User: A proline flanked by two methionines sits in a loop of my target, an RND transporter from Pseudomonadaceae. How does this nanobody meet it?

Target: MKKPLLIAALAALFSLPLQAADPAPLSQGEVRKVDAAAQKITLRHGPIASIGMPPMTMVFEVEPGSLLEGVEAGDKVRFQARQEGNRYIVTELQVVEQ

Starting nanobody: EVQLVESGGGVVQPGGSLRLSCAASGFTISRYIMAWYRQAAGIERELIASITPGGDTYYVDSVKGRFTISRDNSENTMYLQMNSLRAEDTGLYYCARFSPGGTAYPYWGQGTLVTVSS

Here is the predicted structure of the unmutated complex.
Amino acid sequence: MKKPLLIAALAALFSLPLQAADPAPLSQGEVRKVDAAAQKITLRHGPIASIGMPPMTMVFEVEPGSLLEGVEAGDKVRFQARQEGNRYIVTELQVVEQ
Amino acid sequence: EVQLVESGGGVVQPGGSLRLSCAASGFTISRYIMAWYRQAAGIERELIASITPGGDTYYVDSVKGRFTISRDNSENTMYLQMNSLRAEDTGLYYCARFSPGGTAYPYWGQGTLVTVSS
């Protein structure tokens, strides 16, 4: 008795990319002043969505203060900040290389 | 004394327009960063627009092209023109003052209610 040959057609399926939420981008800024002794940095920054801050120039505390090592006025940076009451604290800081 | 008093809120249909005012006293608004925030029920206040002493403006994407922040320095008043209003624009609208280069917490107004409903 006959056996039918089953031809499996392989359809090339384009995988739809999993639409994972992109991580929130780091905030952007330019260093106006570094005060390593006080563990503070002055940034002219774009919006900081995580704390609802508009683009402005502001003084931030820095934790840990070692984030300021090698940082100079005029540097372009990406950063994260948090708010604790009236304190505004930079917790990640990366100088943007050209 | 520093005071910020918002006005101009009300009930409006979708697609409608409102102009909010923030009358400031006790300081000169052109020397500060001024902002509008909104708060929908059950949500924290969100920044929607700001203007710097130099006149540079910023808008969040959800209002860009529909809302316009401005100020009249002779009246010491900031405005928010809101066009093409949508249901999601419903909320309590606050003005806020930020010190340029400062570490101070923003100074808040009392808020004005905007309701967009059909």

Expert: That proline is target Pro54, numbering each chain sequentially rather than by an antibody scheme. The binder surrounds it with framework Leu47, CDR2 Ser50 and CDR3 Phe98, while its framework Tyr37 hydrogen-bonds to the backbone of target Gly52. All structures and binding effects discussed here are computed predictions, with no laboratory measurement behind them.

User: What does the binder substitution Phe98Tyr do?

Expert: Phe98 rests against target Pro54 and Met56. With tyrosine, predicted affinity is far lower, and no reliable binding arrangement emerges. The added hydroxyl may be hard to accommodate against these nonpolar side chains.

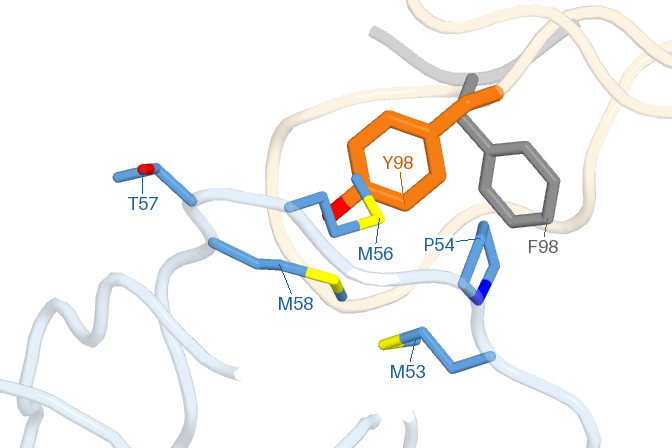
Phe98Tyr overlaid on the earlier pose near Pro54 and Met56, with the old side chain gray, the new one orange and target residues blue. Each close-up shows one of several predicted models, with close polar atoms joined by dashes; the text follows the consensus of the predictions, so the two can differ.

User: And Ser50Asn?

Expert: Ser50 lies against target Pro54. The calculation strongly disfavors this candidate and cannot place it with confidence. Space beside the proline is probably too tight for an amide.

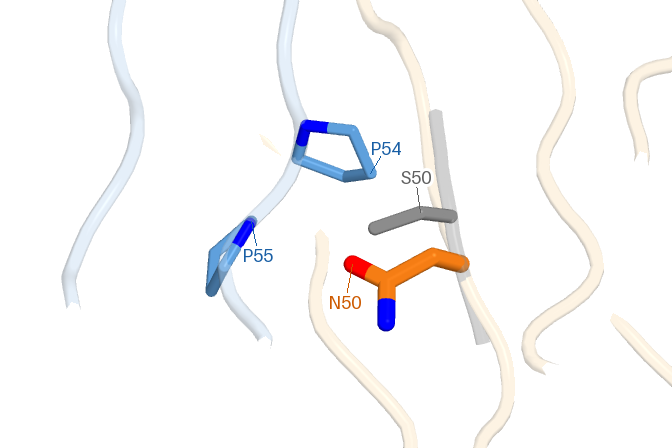
Ser50Asn beside target Pro54 and Pro55.

User: What about Ile33Lys, in CDR1?

Expert: Ile33 contacts target Met56. Predicted binding is greatly reduced, leaving the complex uncertain. A charged group likely makes a poor neighbor for the greasy methionine.

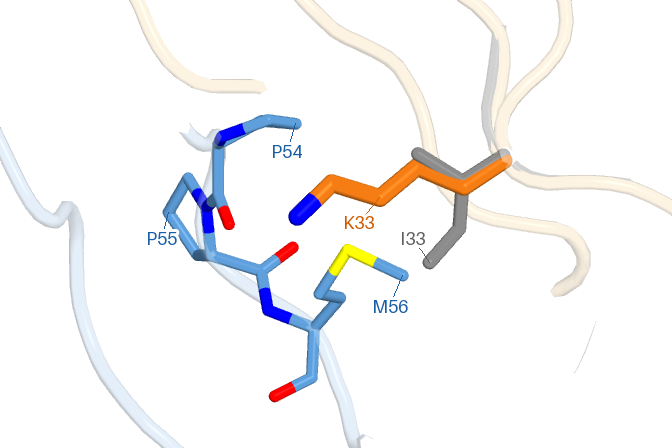
Ile33Lys overlaid on the earlier pose, near target Met56.

User: Suppose Tyr58Leu and Gly101Tyr come together.

Expert: Tyr58 in CDR2 covers target Pro47 and Pro55, while Gly101 in CDR3 grazes target Thr57, Met58 and Val59. The pair has much lower predicted affinity and no dependable pose. Either losing the ring over the prolines or crowding CDR3 could be responsible.

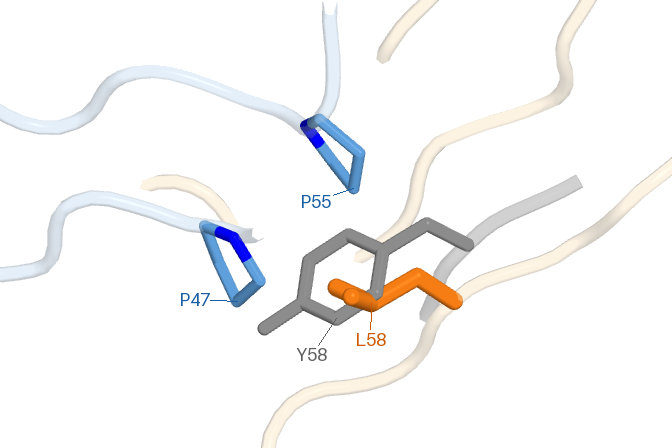
Tyr58Leu beside target Pro47 and Pro55.

User: How does Ile33Tyr fare?

Expert: The isoleucine offers only nonpolar contact with target Met56. Predicted binding is improved, making this the best design so far. Tyr33 keeps that contact and adds a hydrogen bond to the backbone of target Thr57, a plausible source of the gain.

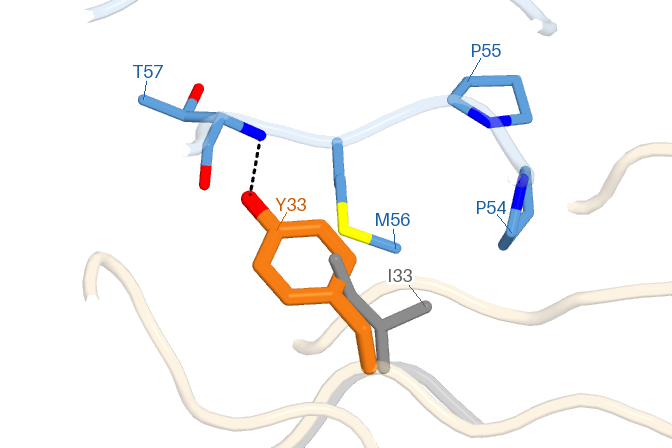
Ile33Tyr with target Met56 and Thr57.

User: On that design, what about Ala35Ser with Ala104Phe?

Expert: Ala35 in CDR1 brushes target Pro54. Ala104 in CDR3 meets target Met58, and its backbone hydrogen-bonds to target Tyr88. This candidate is disfavored by the calculation. Ser35 stays marginal, while Phe104 keeps the bond and spreads across target Met53, Met56, Met58 and Tyr88. The wider contact does not explain the loss, and neither substitution can be blamed alone.

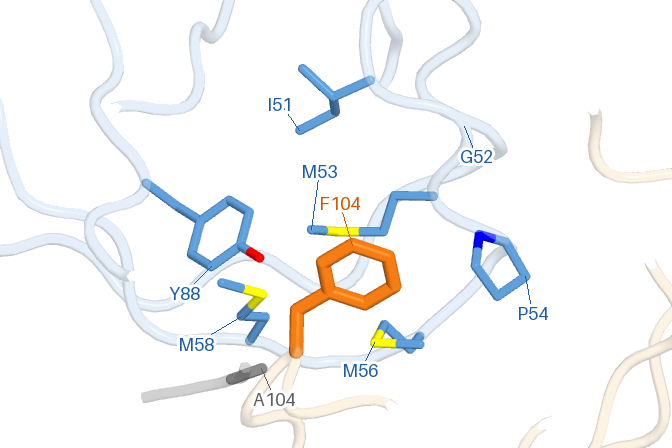
Ala104Phe among target Met53, Met56, Met58 and Tyr88.

User: What happens with Ser50Tyr?

Expert: The small serine sits next to target Pro54. Predicted affinity is far lower with tyrosine, and the binder's placement becomes unreliable. Together with the asparagine result, this suggests there is little room for a larger side chain.

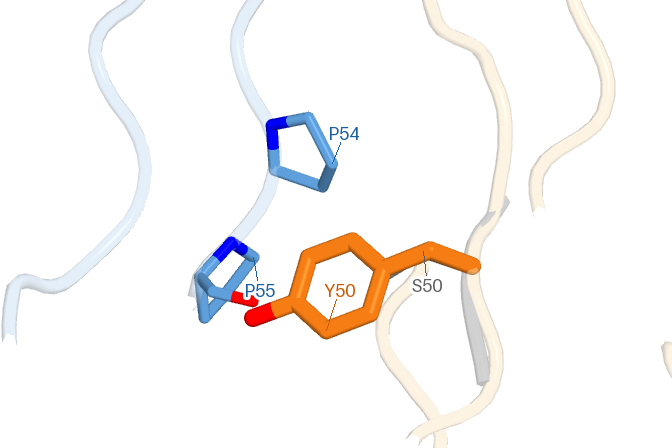
Ser50Tyr overlaid on the earlier pose, by target Pro54 and Pro55.

User: And Asp56Glu, in CDR2?

Expert: Binder Asp56 has no consistent partner on the target. Predicted binding is essentially unchanged, so aspartate stays. The longer glutamate just reaches target Arg44, and a backbone hydrogen bond appears between binder Gly101 and target Thr57, but neither seems to add much.

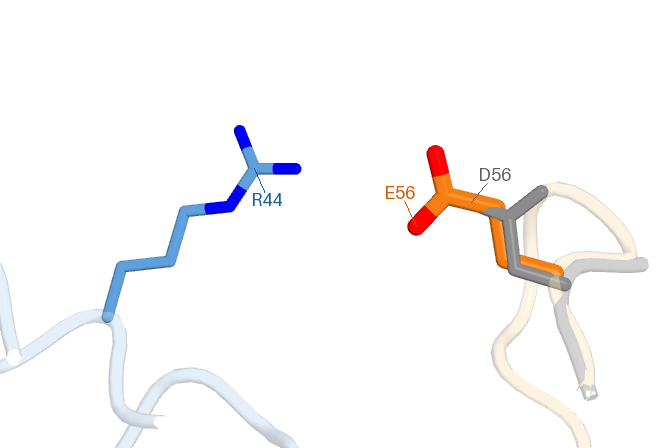
Asp56Glu near target Arg44.

User: What does Phe98Ser do?

Expert: The phenyl ring spans target Pro54 and Met56. Serine is heavily disfavored by the calculation, which finds no trustworthy complex. Given the tyrosine result too, this spot appears to need a side chain that is both large and nonpolar.

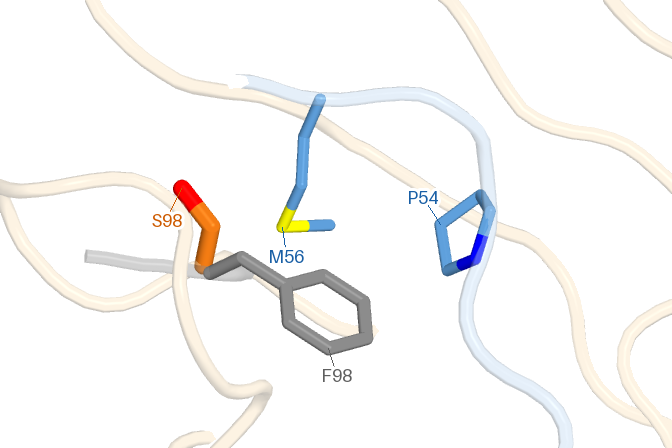
Phe98Ser overlaid on the earlier pose, by target Pro54 and Met56.

User: How about Tyr105Gln with Pro106Ile, in CDR3?

Expert: Tyr105 leans on target Asn86, and Pro106 skims target Tyr88. Predicted affinity is higher, and both substitutions join the best design so far. Gln105 and Ile106 touch those same partners only lightly, so contacts do not account for the gain. Replacing proline might let the loop relax, but the two effects cannot be separated.

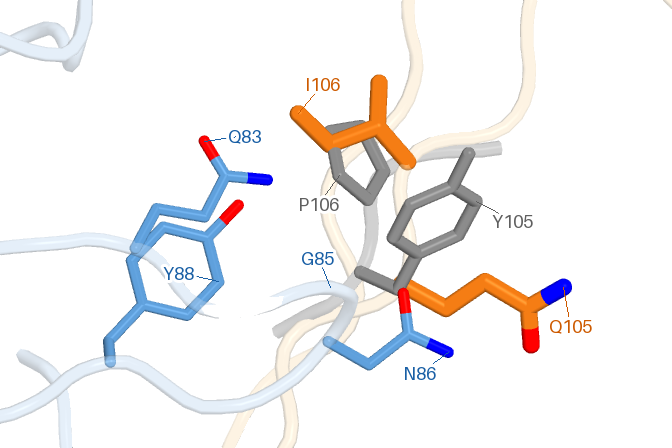
Tyr105Gln and Pro106Ile near target Asn86 and Tyr88.

User: What of Tyr58Phe with Gly102Ser?

Expert: Tyr58 lies over target Pro47 and Pro55, and Gly102 in CDR3 grazes target Val59. Predicted binding is about the same, and neither is kept. Phe58 holds both prolines, while Ser102 meets the valine more fully. The ring at 58 may matter more than its hydroxyl, though the two changes could offset each other.

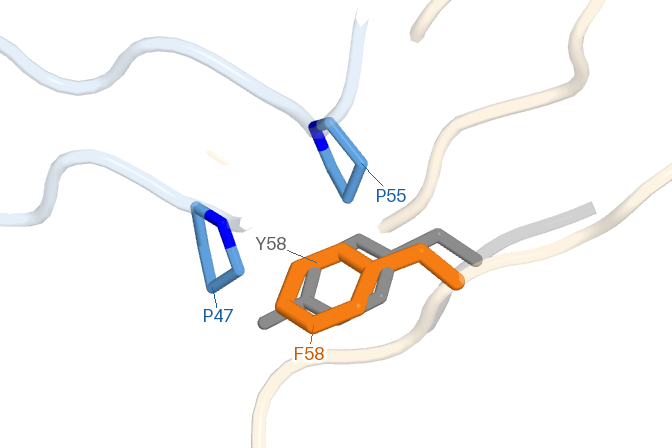
Tyr58Phe beside target Pro47 and Pro55.

User: And Tyr58Asp with Thr103Asp?

Expert: Tyr58 covers the same prolines, and Thr103 in CDR3 lightly touches target Asn86. Predicted binding is sharply reduced, with no convincing pose. Carboxylates are costly to strip of water, and prolines offer them nothing in return, although either substitution could contribute.

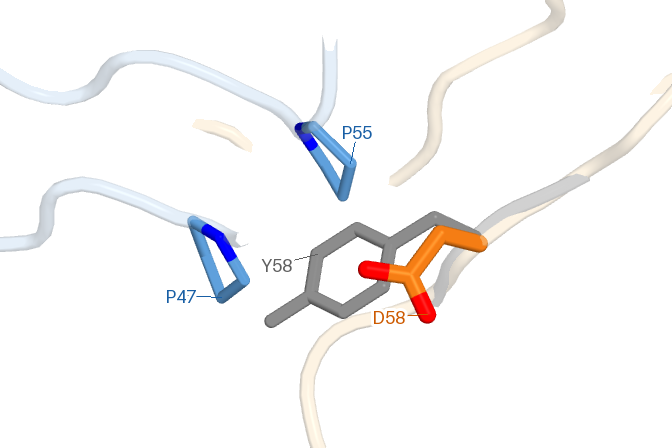
Tyr58Asp overlaid on the earlier pose, by target Pro47 and Pro55.

User: What about Tyr58Met by itself?

Expert: The tyrosine bridges target Pro47 and Pro55. With methionine, predicted affinity is lower. It contacts target Pro54 and Pro55 but gives up Pro47. Aromatic faces stack well on proline rings, which a flexible chain probably cannot imitate.

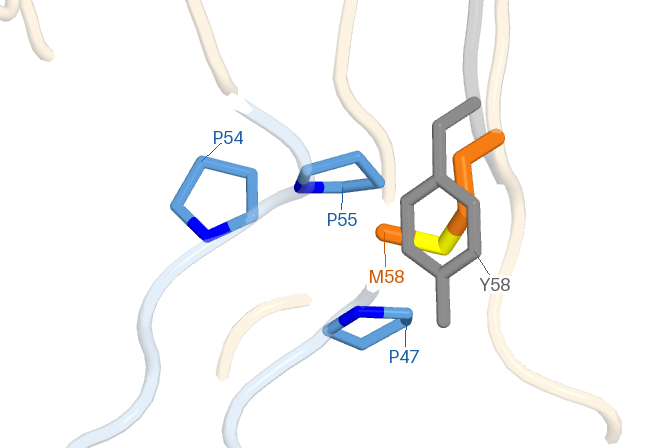
Tyr58Met with target Pro47, Pro54 and Pro55.

User: How does Tyr33His compare?

Expert: Tyr33 presses on target Met56 and bonds to the Thr57 backbone. The calculation disfavors histidine, which only brushes target Pro55 and Met56. Binder Gly102 gains a backbone hydrogen bond with target Val59, but binder Ala104 loses its contact with target Met58. The smaller ring seems too short to do tyrosine's job.

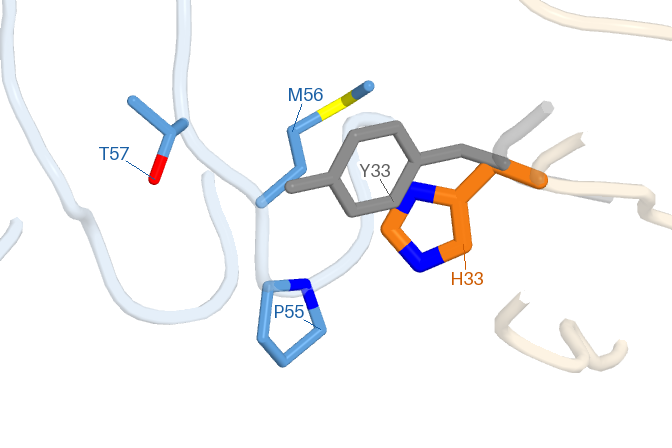
Tyr33His near target Pro55, Met56 and Thr57.

User: And Tyr33Trp?

Expert: Again, tyrosine supplies contact with target Met56 and a bond to Thr57. Predicted affinity is lower with tryptophan. It lies against both residues without forming the hydrogen bond, suggesting that extra surface cannot replace a well-placed hydroxyl.

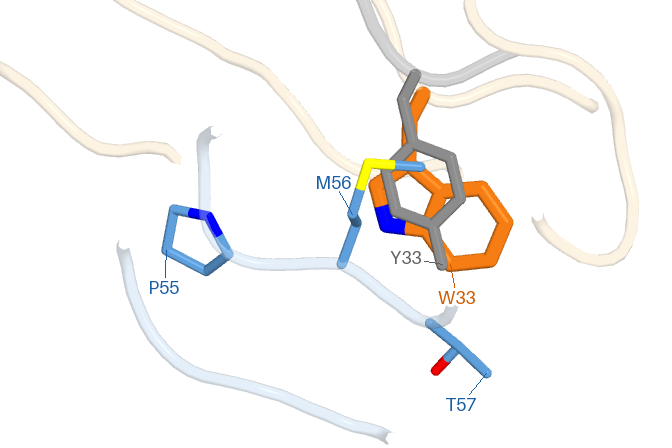
Tyr33Trp near target Pro55, Met56 and Thr57.

User: What does Tyr33Ile do in this background?

Expert: It restores the starting residue where tyrosine engages target Met56 and Thr57. Predicted binding is reduced. Isoleucine retains the methionine contact but lacks the hydrogen bond, further support for that bond's value. Tyr33 stays.

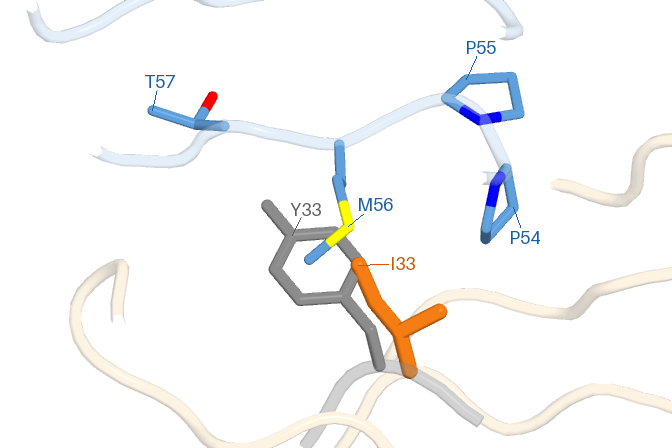
Tyr33Ile with target Met56 and Thr57.

User: What about Ala104Met?

Expert: Ala104 now sits against target Met58 and Tyr88. Methionine is favored by the calculation and enters the best design so far. Its partners are the same, so the longer, flexible side chain may simply fill the space between them more snugly.

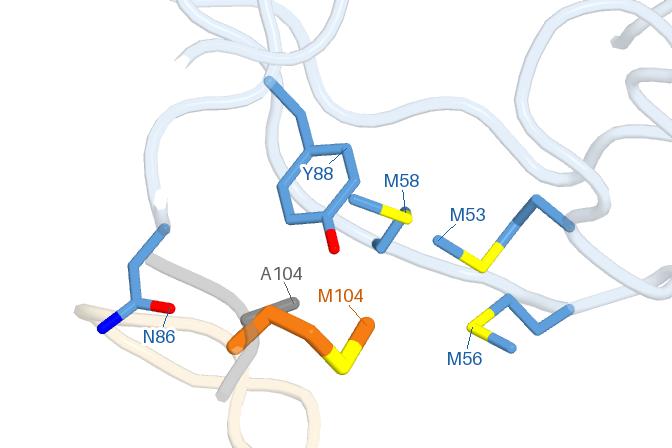
Ala104Met near target Met58 and Tyr88.

User: And Ile106Phe?

Expert: Ile106 makes only glancing contact with target Tyr88. Predicted affinity is much lower for this candidate. Phe106 is just as peripheral, but binder Met104 gains contact with target Met56, while binder Phe98 loses one it has acquired with target Met53. The ring may act indirectly by shifting CDR3, though the contacts hardly explain so large a drop.

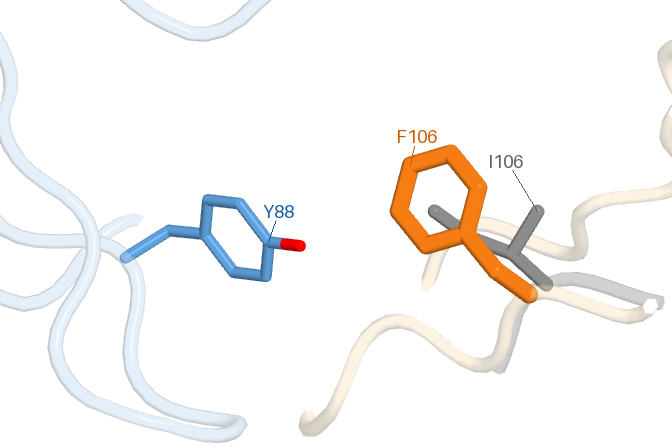
Ile106Phe beside target Tyr88.

User: How does Met104Tyr fare?

Expert: Met104 nestles against target Met58 and Tyr88. Predicted binding is reduced with tyrosine. Both partners remain, yet binder Phe98 again loses target Met53. A rigid ring may fit less well than a flexible chain, which is also consistent with the earlier candidate carrying Phe104.

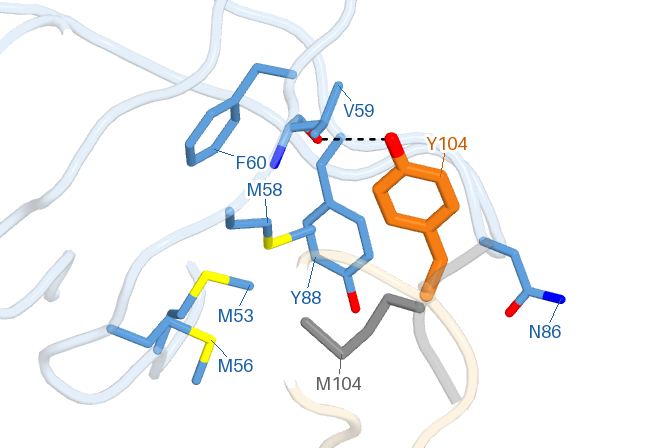
Met104Tyr among target Met53, Met58 and Tyr88.

User: Which design is best overall, and what does this target want?

Expert: The best carries Ile33Tyr, Ala104Met, Tyr105Gln and Pro106Ile. Its predicted affinity is far higher than the starting nanobody's, and its interface is modelled with confidence.

Final nanobody: EVQLVESGGGVVQPGGSLRLSCAASGFTISRYYMAWYRQAAGIERELIASITPGGDTYYVDSVKGRFTISRDNSENTMYLQMNSLRAEDTGLYYCARFSPGGTMQIYWGQGTLVTVSS

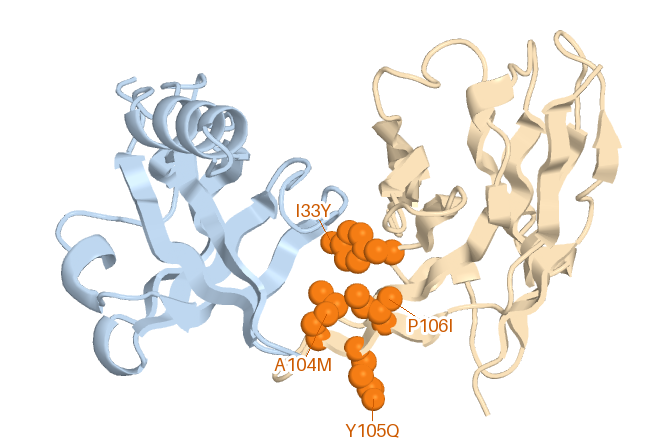
The whole final complex, with the target pale blue, the binder pale orange and side chains that differ from the start as orange spheres.

The predictions favor a binder that covers the target's prolines and methionines with well-fitted, mostly nonpolar surfaces and hydrogen-bonds to the nearby backbone. Around target Pro54, that means phenylalanine at binder position 98 and a small serine at 50, alongside Leu47. Binder position 58 suits an aromatic ring over target Pro47 and Pro55. Binder Tyr33 and Tyr37 reach the target backbone at Thr57 and Gly52, although no candidate varies Tyr37 or Leu47. In CDR3, flexible Met104 is preferred against target Met58 and Tyr88, with Gln105 and Ile106 favored as a pair, while binder Pro100 and Thr103 add contacts with target Met58 and Asn86.

The calculations argue against enlarging binder Ser50, making 98 polar or small, removing the ring at 58, giving up the hydrogen-bonding tyrosine at 33, and placing aromatic rings at 104 or 106.